The binder covers a largely hydrophobic surface of a bacterial Knr4/Smi1-like domain-containing protein, formed by the strands carrying M184 to P187 and L212 to V224 and by the loop around P170, with charged residues at the rim. It is a 75-residue minibinder that lays its first and third helices across this patch. Every structure and outcome here is computed, not measured.

Target: MKMKNFLKCCEDLVIQESGASALELEKLKARQFPQTHLDLLSITNGLEFYGGYYRLFGTDSAQAITLDSWNSDELWKDVWRDYASDYYFFGMSAIGDQFAYRLKDGNIQSHQVYYLDGITMDVIEIYDSFEAFFEREFVLKAQGGMESIFVSARERFGNLDLSTSCIYSPSLMIVNDPSVENLMLLPTKDVMTINGDLLVQLSDSEESITKLEQYLDALGRARVKVVFDRD

Starting binder: MSKEEELLKKAYFLNLRVSNYYIPLDKIMTDEEMEEVEKIFEEILAEFPEEERESVRAAFDYNMRIVRELKRKAQ

Co-folded model of the target and the binder:
Amino acid sequence: MKMKNFLKCCEDLVIQESGASALELEKLKARQFPQTHLDLLSITNGLEFYGGYYRLFGTDSAQAITLDSWNSDELWKDVWRDYASDYYFFGMSAIGDQFAYRLKDGNIQSHQVYYLDGITMDVIEIYDSFEAFFEREFVLKAQGGMESIFVSARERFGNLDLSTSCIYSPSLMIVNDPSVENLMLLPTKDVMTINGDLLVQLSDSEESITKLEQYLDALGRARVKVVFDRD
Amino acid sequence: MSKEEELLKKAYFLNLRVSNYYIPLDKIMTDEEMEEVEKIFEEILAEFPEEERESVRAAFDYNMRIVRELKRKAQ
Repeated sequence: MKMKNFLKCCEDLVIQESGASALELEKLKARQFPQTHLDLLSITNGLEFYGGYYRLFGTDSAQAITLDSWNSDELWKDVWRDYASDYYFFGMSAIGDQFAYRLKDGNIQSHQVYYLDGITMDVIEIYDSFEAFFEREFVLKAQGGMESIFVSARERFGNLDLSTSCIYSPSLMIVNDPSVENLMLLPTKDVMTINGDLLVQLSDSEESITKLEQYLDALGRARVKVVFDRD
Repeated sequence: MSKEEELLKKAYFLNLRVSNYYIPLDKIMTDEEMEEVEKIFEEILAEFPEEERESVRAAFDYNMRIVRELKRKAQ
């Protein structure tokens, strides 16, 4: 398998040398994870690539993010309403793009992998399998094909851990200028709540924005209220 | 919440407050408002580890440049 050789030879990885436990793998198998994804988790329980700008989550509760915690309704998905409800998210880029399986009736519907825009949840790409996704997004990108925004972000911010991510300020939904100069660091969960708040509120209204009001909610999460003319 | 998480939120929220001067209404930030925002920014920046300060300042300076340009054009 090419994954095992990649894990051994790629210099730009952070791995856990003990894989997920047999009990944890059995739970994920019951969720209908593809075997190639389970095989990866049996080798390394989570994975960070390119200085933390690409991430696959594991099951180890000592890490800032796990497969279970990231898919909790109380971390960030509640903010996104129906935009996030039909996916099981297993990884992300540092700008909030999500890697996911599509759900139907709460179950993984197929082994296709969805690459989802972290601002709009729009489908950027659909891969036929986890293996195809991993080949394109990890193996081939390790050969020098990383997107320029992540190259520039890493030059500016250095390596990131799971708990820290990048956010456009202002959001690309407001000013469509995707330069690295518009990026700031924010806790990973807060990137998702801010982007989700903006998506939901801007999608629900065609009125002009008068201001953006930030606050912390009862769970301590960063939130934003969009104020429109009629408000 | 860790000290680092708190500082990242503070810097982000200040930058979002600044962006309200050009996103929805093209409001002109007054000299007093600029002084206030810059003072708050310096207080936040001083709490960051020294090796992180340049990148935090760059994001703030970028946003303030937009605000200053709008003020210049309004005159």

Residues numbered above 150 belong to the target, and the rest to the binder.

The first design swaps L16, which rests against L212 and Q214 from the first helix, for threonine. One would expect L16T to bind much more weakly than the starting binder. No reliable pose emerges; probably the shorter, polar side chain cannot fill leucine's space.

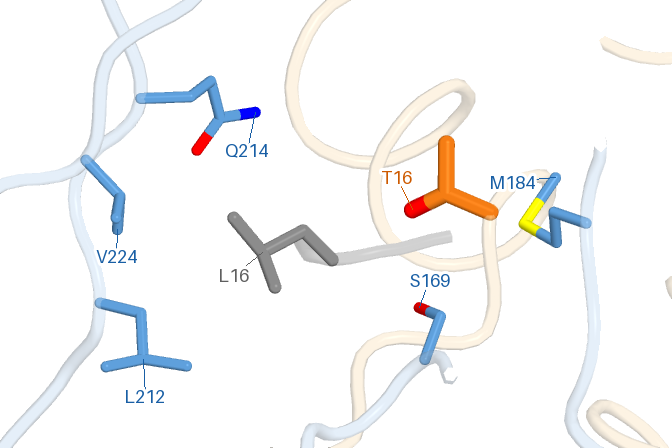
L16T on the earlier pose, near L212 and Q214, with the old side chain gray, the new one orange and target residues blue. Throughout, dashed lines are the polar contacts of just the one model drawn; the text goes by what most predictions agree on, which may be fewer bonds.

Next, F13M and Y22H replace rings that contact Q214, L216 and A222, and P170, respectively. Predicted binding is greatly diminished. The model cannot place the binder with confidence. Lost hydrophobic surface may be the reason, but neither swap can be blamed alone.

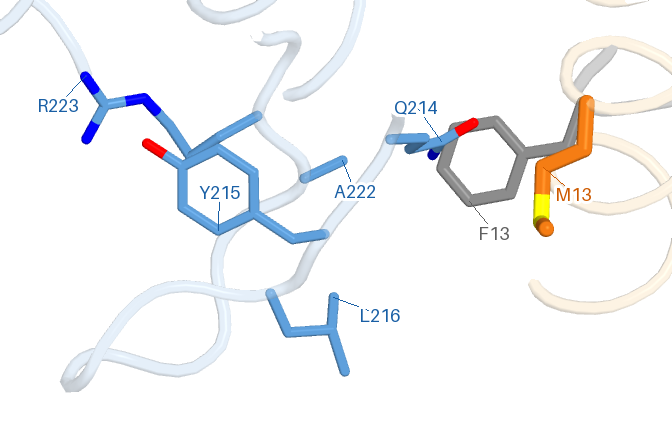
F13M beside Q214, L216 and A222.

A59L enlarges a third-helix alanine that sits against M184. For this variant, predicted affinity falls. The binder adopts a different pose, with L59 against I194, Q214 and A222, suggesting that the original arrangement has no room for leucine.

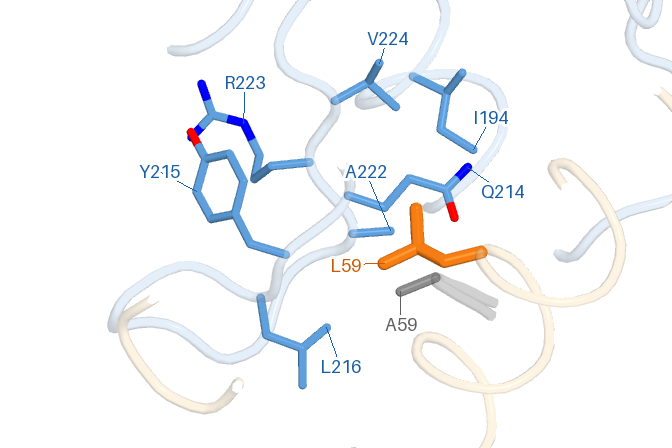
A59L near I194, Q214 and A222, with the old binder laid onto the new pose.

E4R reverses the charge of a first-helix residue with no lasting target contact. When introduced, it improves predicted binding, giving the best design so far. R4 hydrogen-bonds to T164, a plausible source of the gain. F13 also shifts from L216 toward I194 and V224, while K9 loses its salt bridge to D190 and its hydrogen bond to the G220 backbone.

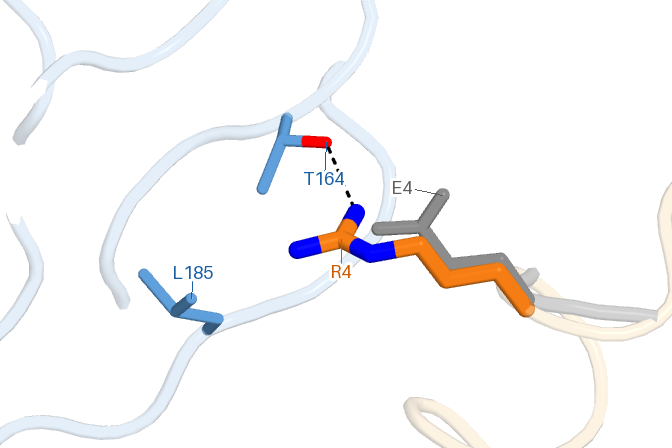
E4R beside T164 and L185.

On that background come K9R and Y12F. K9 lies against P187 and D190, and Y12 against I167, S169, L186 and I194. One would expect this variant to bind more tightly, and both swaps are carried forward. R9 restores the bonds to D190 and G220, while F12 keeps tyrosine's partners and adds M184. Arginine's reach may help, as may removing a hydroxyl from greasy surroundings; their shares cannot be separated.

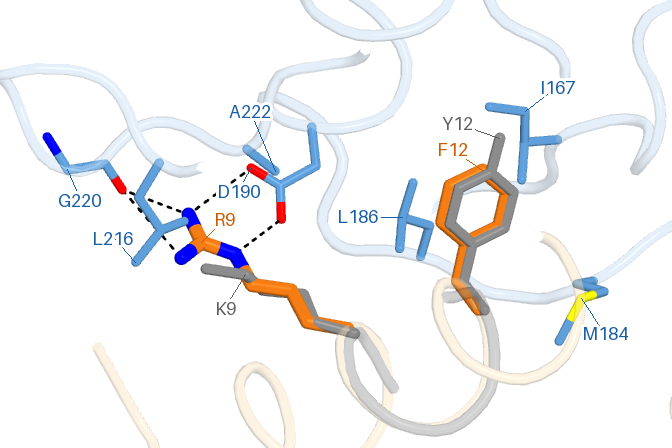
Y12F and K9R among I167, M184, L186, D190 and G220.

L14V shortens a first-helix residue that makes no consistent contact with the target. Modelled binding is essentially unaffected, and L14 stays. Valine does not engage the target either, which probably explains the tolerance, although some contacts shift elsewhere.

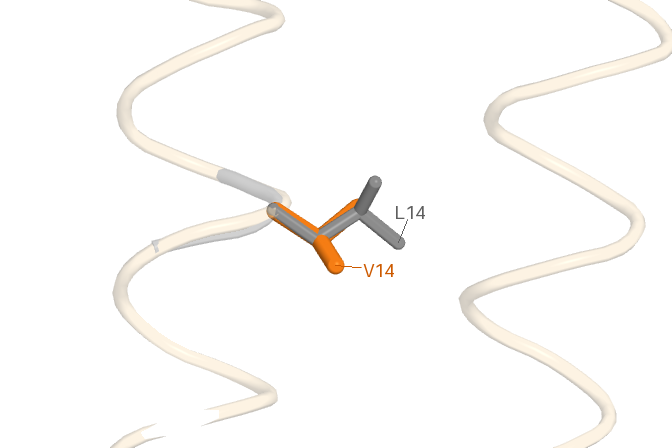
L14V, with no target residue close enough to draw.

R9M removes the arginine that bonds to D190 and G220 and touches A222. Predicted affinity stays about level with the best design so far, which keeps R9. Methionine lies along L186, P187 and D190, so nonpolar contact can apparently stand in for the salt bridge.

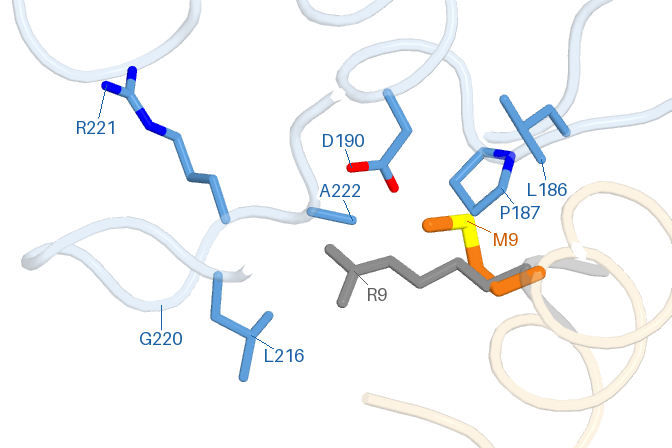
R9M near L186, P187, D190 and G220.

N15K replaces a first-helix asparagine that hydrogen-bonds to S169 and touches M184. In this binder, it severely impairs predicted binding, leaving no dependable pose. A long, charged side chain is probably hard to accommodate in this partly hydrophobic spot.

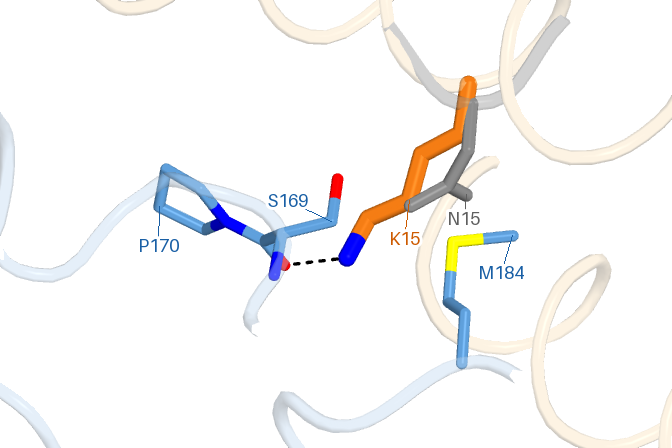
N15K beside S169, P170 and M184.

E5D shortens a first-helix glutamate that leans on P187. One would expect it to bind about as tightly as the best design so far, and it is not adopted. Aspartate still reaches P187, so the extra length seems unnecessary.

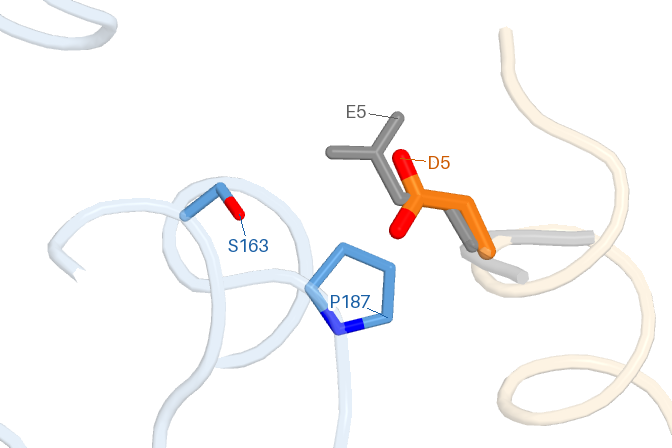
E5D beside S163 and P187.

M1L and N20L are examined together. M1 only grazes P187 and D190, whereas N20 contacts K211 and L212 and hydrogen-bonds to the L212 backbone. Computed binding is diminished. L1 makes no lasting contact, and L20 touches only L212. Leucine's inability to replace that hydrogen bond is a likely cause, though M1L may contribute.

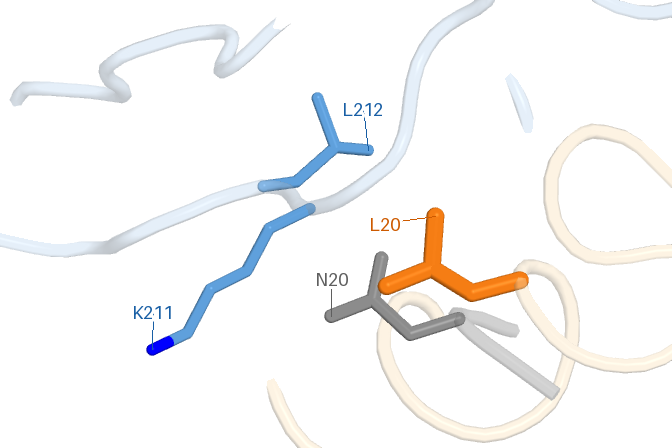
N20L beside K211 and L212.

E5A trims the glutamate against P187 to a methyl group. Predicted affinity falls sharply, and no trustworthy pose remains. Since aspartate is tolerated, the position may need an acid, or simply more bulk than alanine. The P187 contact alone hardly explains so large a loss.

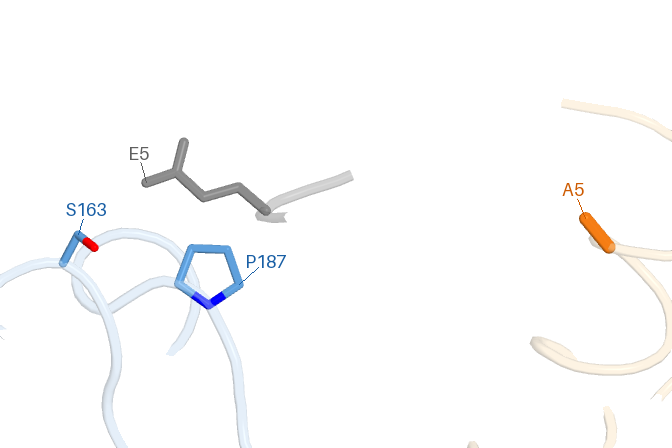
E5A on the earlier pose, near S163 and P187.

R4N and R9A remove the arginines that bond to T164 and to D190 and G220, respectively. Together they greatly impair predicted binding, and the model settles on no convincing pose. Both replacements may be too short to reach their partners, but the responsibility cannot be divided.

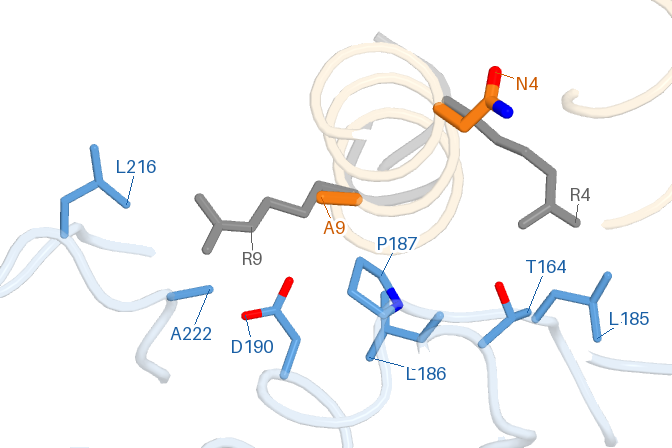
R9A and R4N near T164, L186, P187 and D190.

P24G replaces the proline touching I209 in the loop after the first helix. One would expect this variant to bind more tightly, and it becomes the best design so far. Glycine only brushes I209 and T210, and the N15 bond to S169 disappears. Contacts do not explain the gain; a more flexible loop may settle better against the target strand.

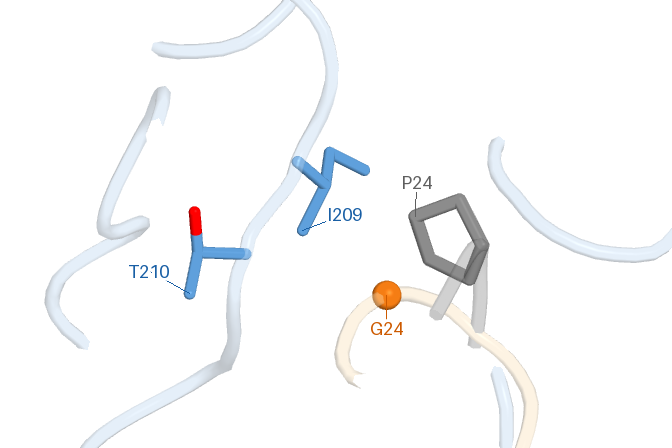
P24G beside I209 and T210.

S55A alters a third-helix serine that touches F157 and hydrogen-bonds to R156 through backbone. Predicted binding is about unchanged, so S55 stays. Alanine retains the F157 contact, and although the R156 bond is no longer seen, the N15 bond to S169 returns. The hydroxyl appears dispensable.

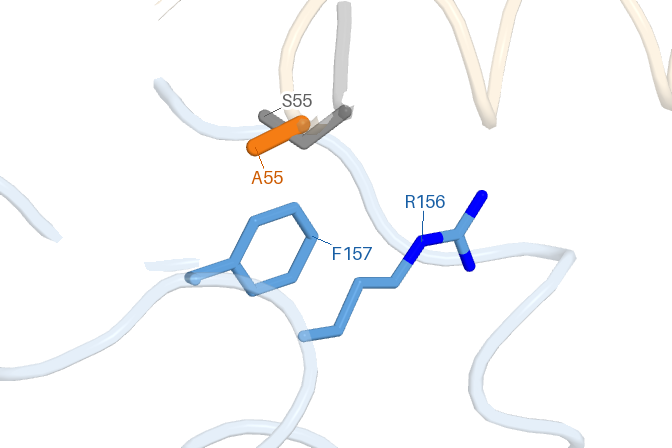
S55A beside R156 and F157.

G24L puts a bulky side chain on the glycine that skims I209 and T210. Predicted affinity falls relative to the best design so far. Leucine does contact T210, but F12 loses M184 and S55 loses its bond to R156. As with proline, a less accommodating loop may be the cost.

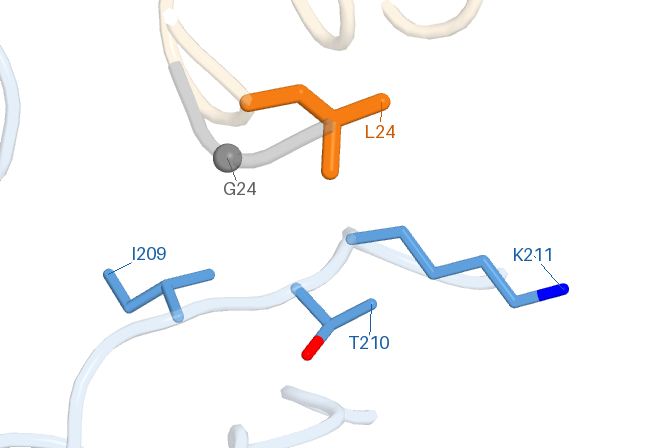
G24L beside I209, T210 and K211.

The best design overall carries E4R, K9R, Y12F and P24G. It has a confidently modelled interface and is predicted to bind far better than the start.

Final binder: MSKREELLRKAFFLNLRVSNYYIGLDKIMTDEEMEEVEKIFEEILAEFPEEERESVRAAFDYNMRIVRELKRKAQ

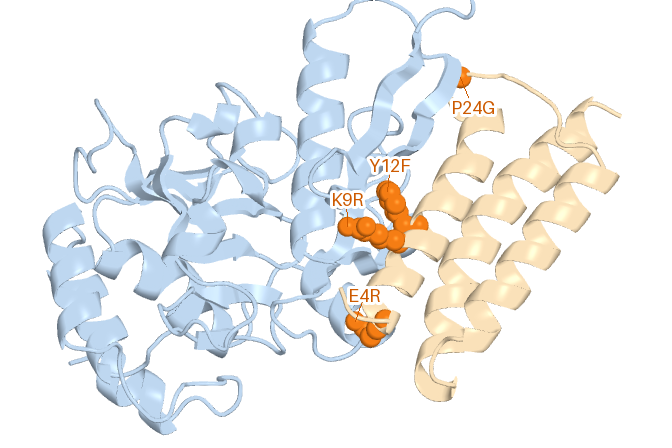
The final complex, with the target pale blue, the binder pale orange and side chains that differ from the start as orange spheres.

Against this target, the predictions favor a first helix with a hydrophobic center: L8 on L185 to P187, F12 among I167, M184, L186 and I194, and L16 on L212. F13 near A222 and Y22 on P170 are worth keeping, though they are only tested together. Around that center, they favor arginine at 4 to reach T164, either acid at 5, and a long side chain at 9, whether arginine or methionine. Asparagine suits 15 and probably 20, where it bonds to the L212 backbone. Glycine is preferred at 24, and alanine at 59 against M184, while 14 and 55 tolerate conservative swaps.

The predictions argue against threonine at 16, lysine at 15, alanine at 5, leucine at 24 or 59, and shortening both arginines at once.